# Shaping a helical minibinder against an Aquimonas DUF4390 protein

A phenylalanine sits among prolines and leucines on the target, a DUF4390 domain-containing protein from Aquimonas. A two-helix minibinder of 63 residues is modelled across this greasy patch. All structures and binding changes here are computed, not measured.

Target sequence: MASSSLHCASAERLRWSAAGLLMLLAGCGAVDAPRARIEDARRLQRGDSLQLEVQQQLEFQPLMLEALANGIGLRLDYHLQYCESAERAIRSLWLRYYPLAGEYEMRWEGEAQGRRFARRGSLLAALDRIRIELPARADKCELQLRVELERSALPAPLRFPALIGLQDWRLVSGTYRLPAVAAP

Starting binder: MSIPDLLLEHRWMMRMFEANSEEIVRKSESPEEARRLLERLFRFMEEYSKKIFRKIREEARKL

The binder's first helix runs past the target's Pro99, Ile72 and Leu158, while its second covers the target's Pro157 and that phenylalanine, Phe160. Each candidate makes replacements in the template, meaning the best binder so far, and is compared with it.

## The N-terminal end and first helix

Q: Is the candidate with serine 2 to glutamine, aspartate 5 to glutamate and asparagine 20 to tyrosine a stronger binder than the template?

A: No, it is predicted to be about equivalent, so the template stays. Gln2 and Glu5 rest against the target's Leu100, and Glu5 keeps the hydrogen bond to its backbone. Position 20 trades the target's Leu163 for Leu158 and Pro161. Meanwhile, binder Arg40 leaves the target's Phe160 and binder Leu41 leaves its Pro157, so gains and losses may cancel.

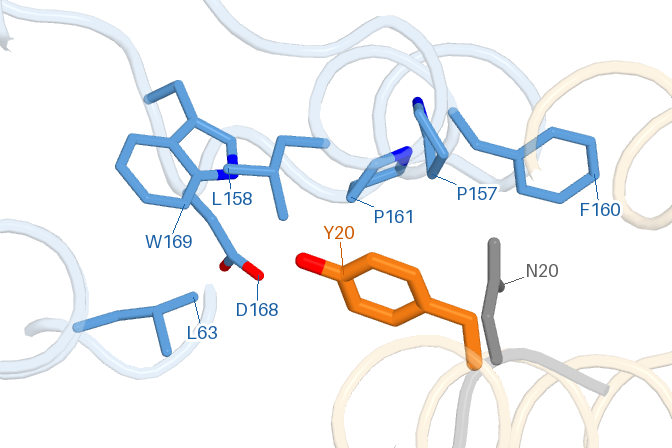
Asparagine 20 to tyrosine near the target's Leu158 and Pro161, with the old side chain gray, the new one orange and target residues blue. Throughout, dashed lines are the polar contacts of just the one model drawn; the text goes by what most predictions agree on, which may be fewer bonds.

Q: Is binding lower or higher after leucine 8 to valine?

A: Higher, the model predicts, and this candidate becomes the template. Leu8, in the first helix, touches the target's Pro99. Val8 keeps that contact and adds the target's Asn70. The shorter, still hydrophobic side chain may let the helix settle between them.

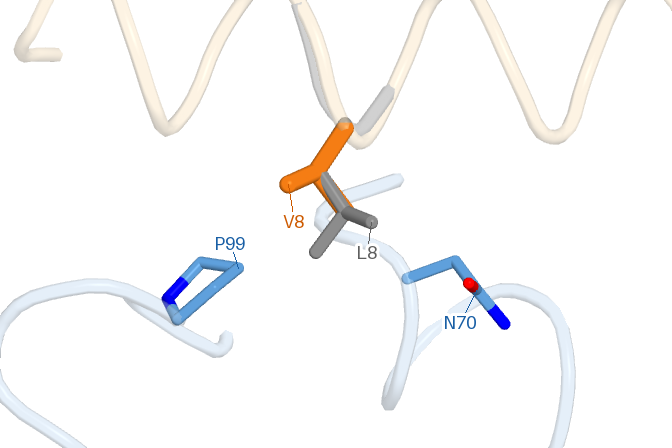
Leucine 8 to valine by the target's Asn70 and Pro99, with the old binder laid onto the new pose.

Q: Do aspartate 5 to arginine, glutamate 29 to arginine and leucine 37 to isoleucine favour binding or disfavour it?

A: They strongly disfavour predicted binding and are dropped. The model cannot place this binder reliably. In the template, Asp5 hydrogen-bonds to the backbone of the target's Leu100, Leu37 touches its Phe160, and Glu29 has no lasting partner. A long, positive arginine may be unable to stand in for Asp5, but no replacement is tested alone.

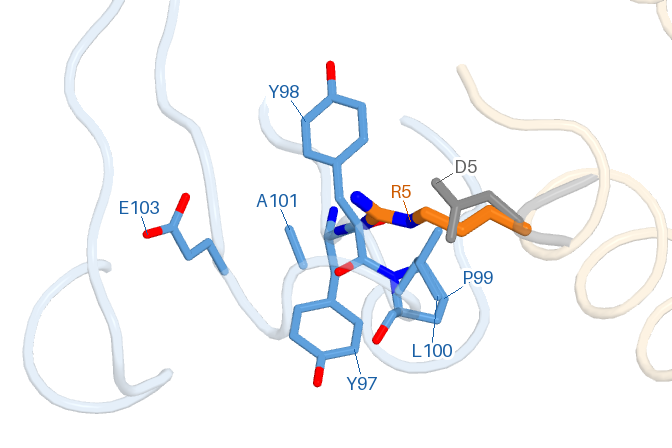
Aspartate 5 to arginine near the target's Pro99 and Leu100, with the candidate laid onto the template's pose.

Q: Does methionine 16 to glutamine make a stronger binder?

A: No, the two are equivalent in the prediction, and Met16 stays. This first-helix methionine lies against the target's Leu63 and Leu158, whereas glutamine keeps only Leu158. A polar side chain of similar length seems tolerable, and the Leu63 contact appears to contribute little.

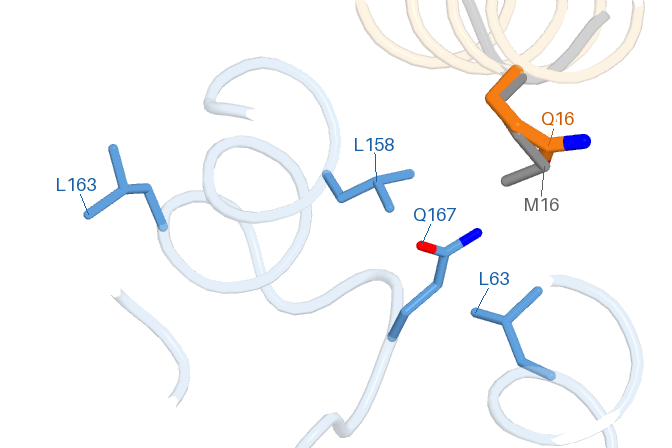
Methionine 16 to glutamine beside the target's Leu63 and Leu158.

## Where both helices meet the hydrophobic patch

Q: Is binding lower or higher after methionine 13 to phenylalanine, arginine 40 to serine and leucine 41 to tryptophan?

A: Neither; computed binding is essentially the same, and the template stands. Phe13 keeps methionine's target partners: Ile72, Pro155, Pro157 and Leu158. Trp41 reaches beyond the target's Phe160 to Pro157 and Leu163. However, Ser40 only grazes Phe160, binder Leu37 loses it, and binder Phe44 loses Pro157. The added bulk seems to redistribute the packing without improving it.

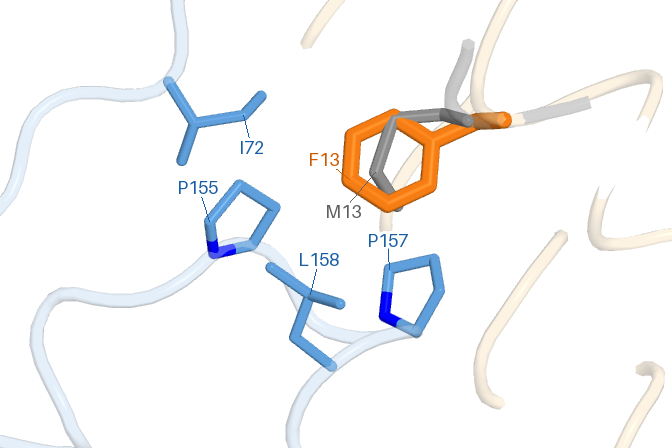
Methionine 13 to phenylalanine among the target's Ile72, Pro155, Pro157 and Leu158.

Q: Do valine 8 to lysine, leucine 37 to glutamine and leucine 41 to alanine favour binding?

A: They are predicted to disfavour it heavily, and none is kept. No dependable arrangement of the complex emerges. Lysine brings a charge to where Val8 meets the target's Asn70 and Pro99. The leucines on the target's Phe160 become polar in one case and tiny in the other. Weakened hydrophobic contact on both helices is a plausible cause.

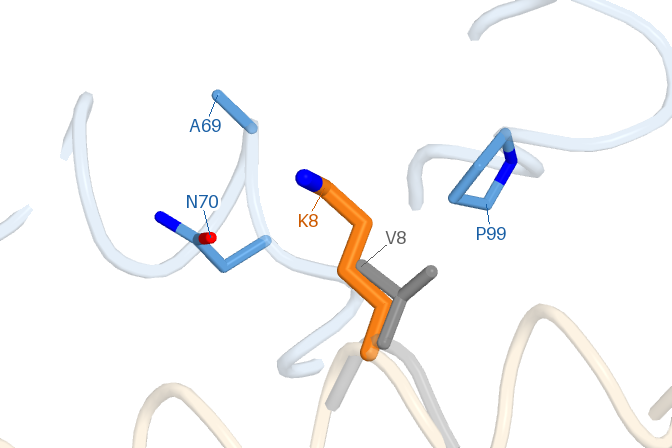
Valine 8 to lysine near the target's Ala69, Asn70 and Pro99.

Q: Is the candidate with methionine 1 to valine, arginine 26 to histidine and tyrosine 48 to phenylalanine stronger than the template?

A: No, it is expected to be far weaker and is set aside. Its position on the target is uncertain. Met1 had touched the target's Tyr98, and Tyr48 its Pro155 and Pro157, while Arg26 had no regular contact. Valine shortens the N-terminal side chain and phenylalanine removes only a hydroxyl. The contacts do not explain so large a drop.

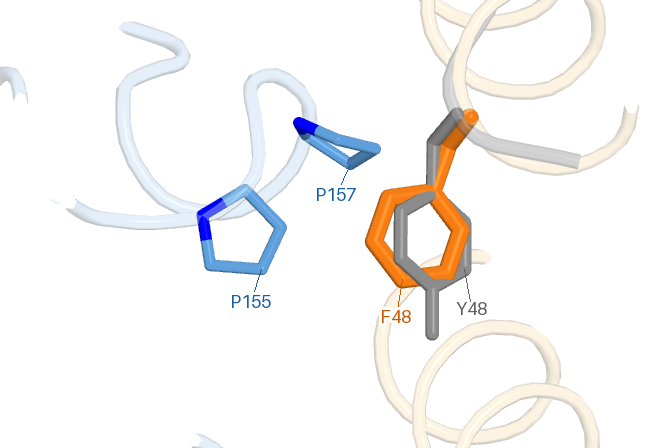
Tyrosine 48 to phenylalanine by the target's Pro155 and Pro157, with the candidate laid onto the template's pose.

Q: Is binding lower or higher after methionine 1 to leucine, leucine 37 to glutamate and phenylalanine 44 to leucine?

A: Much lower, by prediction, so the template is unchanged. The model settles on no trustworthy complex. Met1 had met the target's Tyr98, and Phe44 its Ala156, Pro157 and Phe160. Both positions stay hydrophobic, whereas Glu37 puts a charge where leucine touched Phe160. That makes glutamate a suspect, though its effect is not isolated.

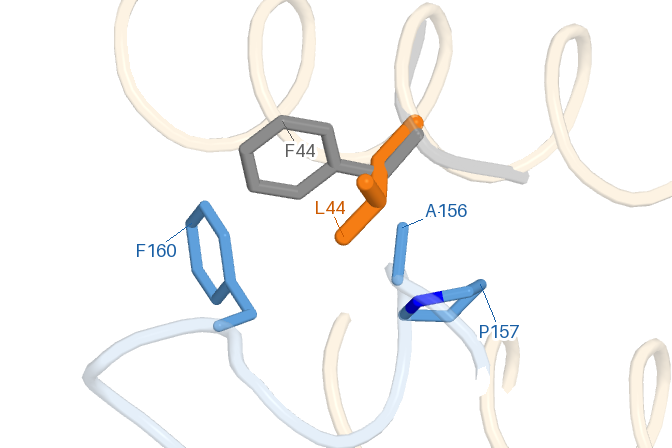
Phenylalanine 44 to leucine by the target's Ala156, Pro157 and Phe160, with the candidate laid onto the template's pose.

## Along the first helix to the connecting loop

Q: Do glutamate 18 to lysine, lysine 27 to histidine and serine 28 to lysine favour binding or disfavour it?

A: They favour it in the model, and all three enter the template. His27, at the end of the first helix, meets the target's Leu166, where lysine had no stable contact. Binder Asn20 also gains a hydrogen bond to the target's Gln167. Positions 18 and 28 have no persistent partner before or after. The new contacts may help, but credit belongs to the set.

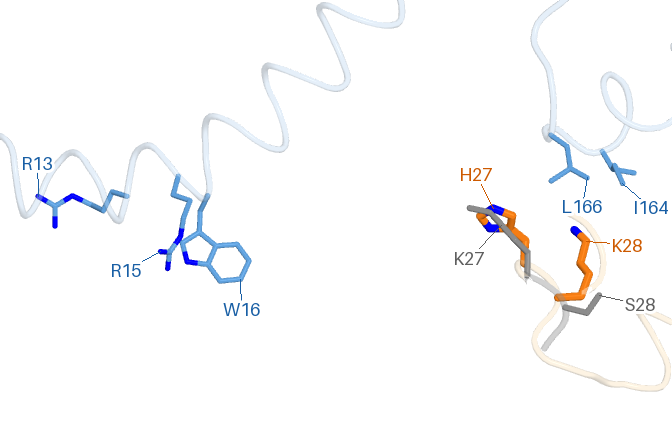
Lysine 27 to histidine and serine 28 to lysine, with the target's Trp16, Ile164 and Leu166.

Q: Do valine 8 to alanine, glutamate 9 to isoleucine and arginine 15 to tyrosine make a stronger binder?

A: No, a far weaker one is predicted, and it is discarded. The model cannot say with confidence where it sits. Alanine shrinks the side chain between the target's Asn70 and Pro99. Isoleucine replaces the flexible Glu9 against its Ile72, and tyrosine adds a ring where Arg15 only brushed Asn70. Poorer fit along this helix could be responsible.

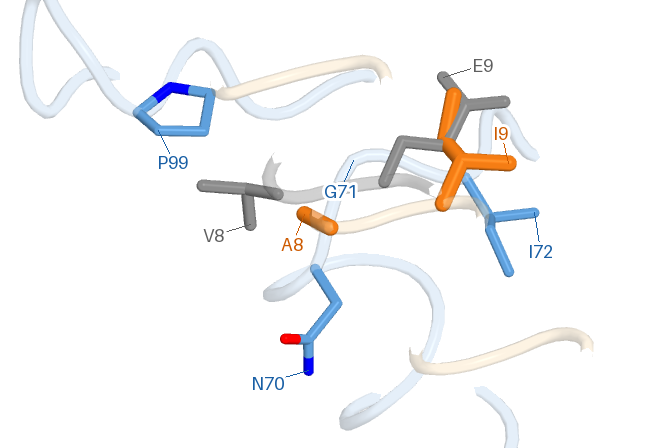
Glutamate 9 to isoleucine and valine 8 to alanine near the target's Asn70, Ile72 and Pro99.

Q: Is binding lower or higher after methionine 16 to tryptophan, asparagine 20 to alanine and leucine 41 to tryptophan?

A: Modelled binding is much lower, and the template remains. Trp16 keeps the target's Leu63 and Leu158 and adds Gln167, while Trp41 keeps its Pro157 and Phe160. Ala20, however, loses both the target's Pro161 and the hydrogen bond to Gln167, and binder Leu37 comes off Phe160. Trp41 appeared earlier without a net penalty, so the stub at 20, the bulk at 16 or the combination seems likelier to matter.

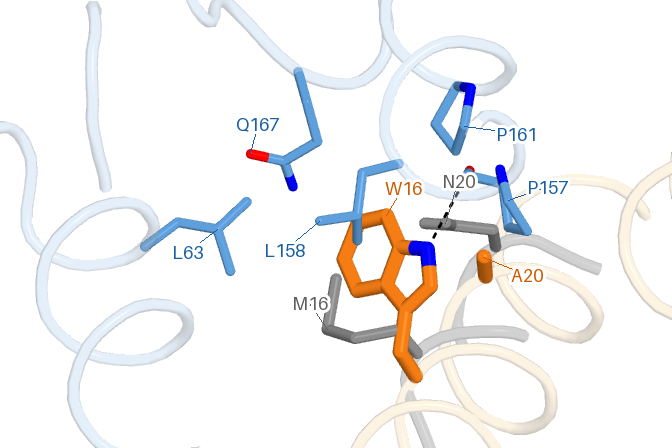
Methionine 16 to tryptophan and asparagine 20 to alanine near the target's Leu63, Leu158, Pro161 and Gln167.

## Around the target's Phe160 and Pro157

Q: Do methionine 1 to leucine, valine 8 to threonine and arginine 40 to tryptophan favour binding?

A: They sharply disfavour computed binding and are not kept. No reliable placement is found. Leucine alters the residue on the target's Tyr98, threonine brings a hydroxyl to the spot by Asn70 and Pro99, and tryptophan puts a rigid ring where Arg40 lay against Phe160. Any of these could disturb the fit.

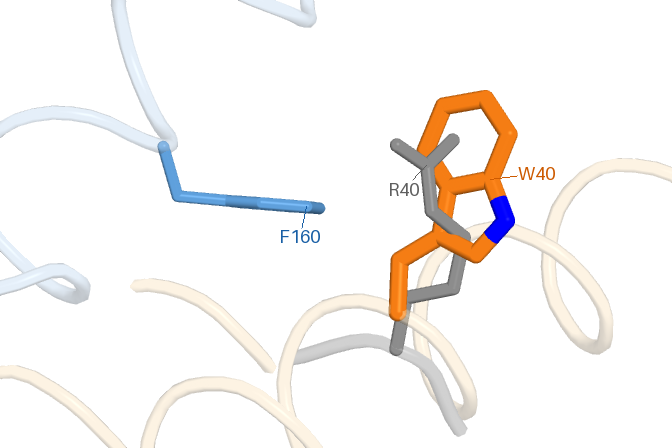
Arginine 40 to tryptophan beside the target's Phe160.

Q: Is the candidate with asparagine 20 to isoleucine, isoleucine 24 to valine and phenylalanine 44 to leucine stronger than the template?

A: Yes, it is predicted to be stronger and becomes the template. Ile20 keeps the target's Pro161 without the hydrogen bond to Gln167, so that bond seems dispensable. Position 24 still only skims the target. Leu44 keeps the target's Ala156, Pro157 and Phe160, while binder Leu37 gains Ile164 and Met1 gains Arg96. Compact hydrophobic side chains may seat the helices better, though their separate shares are unknown. Leu44's earlier setback probably came from its companions or context.

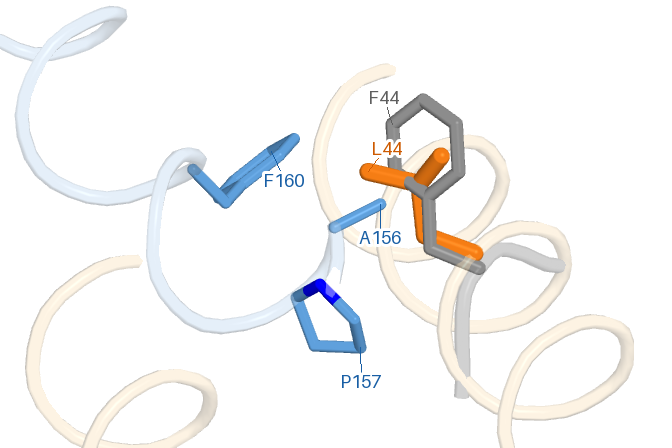
Phenylalanine 44 to leucine by the target's Ala156, Pro157 and Phe160.

Q: Is binding lower or higher after arginine 40 to phenylalanine?

A: Far lower in the prediction, so Arg40 stays. This lone replacement leaves the model unsure how the proteins meet. Arginine can lay its flexible chain against the target's Phe160 while its charged tip reaches water. A rigid ring may crowd this spot, which fits serine being tolerated earlier and tryptophan appearing in a much weaker candidate.

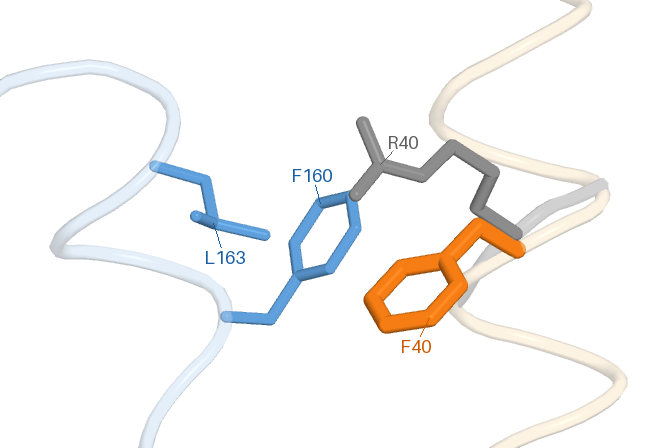
Arginine 40 to phenylalanine near the target's Phe160 and Leu163, with the candidate laid onto the template's pose.

Q: Do glutamate 29 to alanine, arginine 40 to phenylalanine and isoleucine 52 to threonine favour binding or disfavour it?

A: They greatly disfavour expected binding, and the template holds. Again the binder's placement is doubtful. Neither Glu29 in the loop nor Ile52 in the second helix had a consistent target contact. Phe40, replacing the arginine on the target's Phe160, suffices for such a drop, and the other replacements do not rescue it.

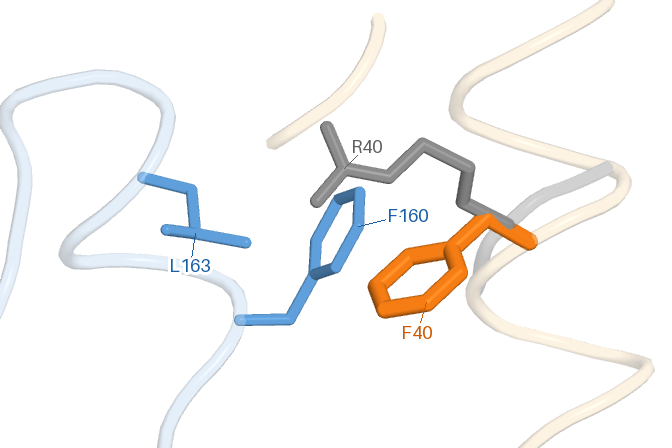
Arginine 40 to phenylalanine with the target's Phe160 and Leu163, shown with this candidate laid onto the template's pose.

Q: Do glutamate 9 to asparagine, methionine 45 to phenylalanine and tyrosine 48 to leucine make a stronger binder?

A: No, the prediction is far weaker, and none is carried forward. The model offers no convincing complex. Asparagine shortens the side chain on the target's Ile72, phenylalanine stiffens the one on Pro157, and leucine removes the ring against Pro155 and Pro157. Prolines often pair well with aromatic faces, so losing Tyr48 may contribute.

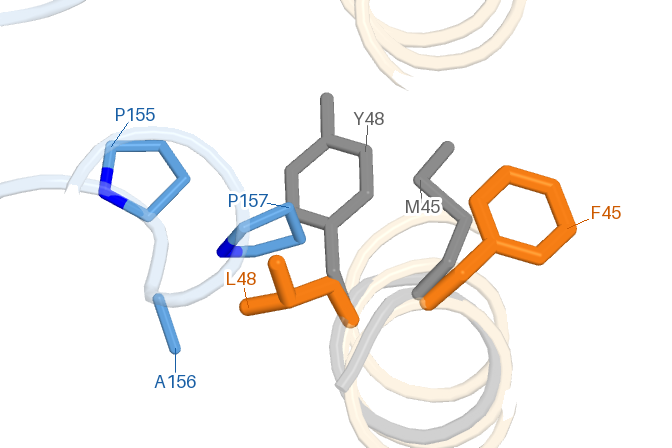
Tyrosine 48 to leucine and methionine 45 to phenylalanine near the target's Pro155 and Pro157, with the candidate laid onto the template's pose.

## The whole interface

The best design carries Val8, Lys18, Ile20, Val24, His27, Lys28 and Leu44. It is predicted to bind far better than the start, with a confidently modelled interface.

Final binder: MSIPDLLVEHRWMMRMFKAISEEVVRHKESPEEARRLLERLFRLMEEYSKKIFRKIREEARKL

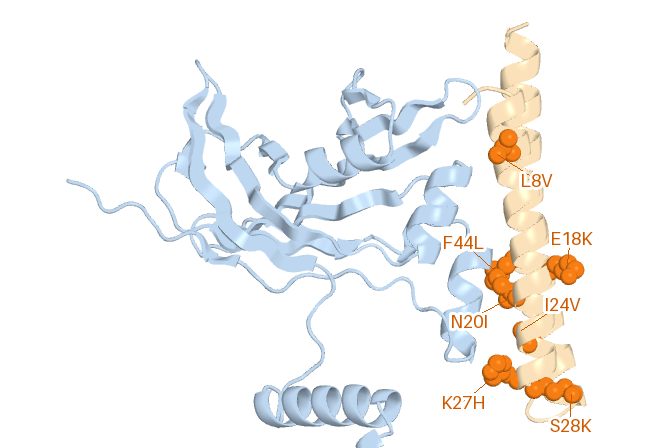
The final complex, with the target pale blue, the binder pale orange and side chains that differ from the start as orange spheres.

On the binder's first helix, the predictions favour valine at 8, between the target's Asn70 and Pro99, and a moderate hydrophobe at 20, against its Pro161. Asp5 hydrogen-bonds to the target's Leu100 backbone. Trp12, never varied, hydrogen-bonds to the target's Glu66 and lies against Ile72 and Leu158. Position 13 appears to accept methionine or phenylalanine, and 16 methionine or glutamine.

On the second helix, they favour leucines at 37, 41 and 44 around the target's Phe160, flexible arginine at 40, and Met45 and Tyr48 over its Pro157. The clearest thing to avoid is phenylalanine at 40. Polar or charged residues at 8 and 37, and alanine at 8, 20 or 41, also look risky, though they appear only in combinations. Overall, the predictions favour well-fitted, medium-sized hydrophobic side chains over added aromatic bulk.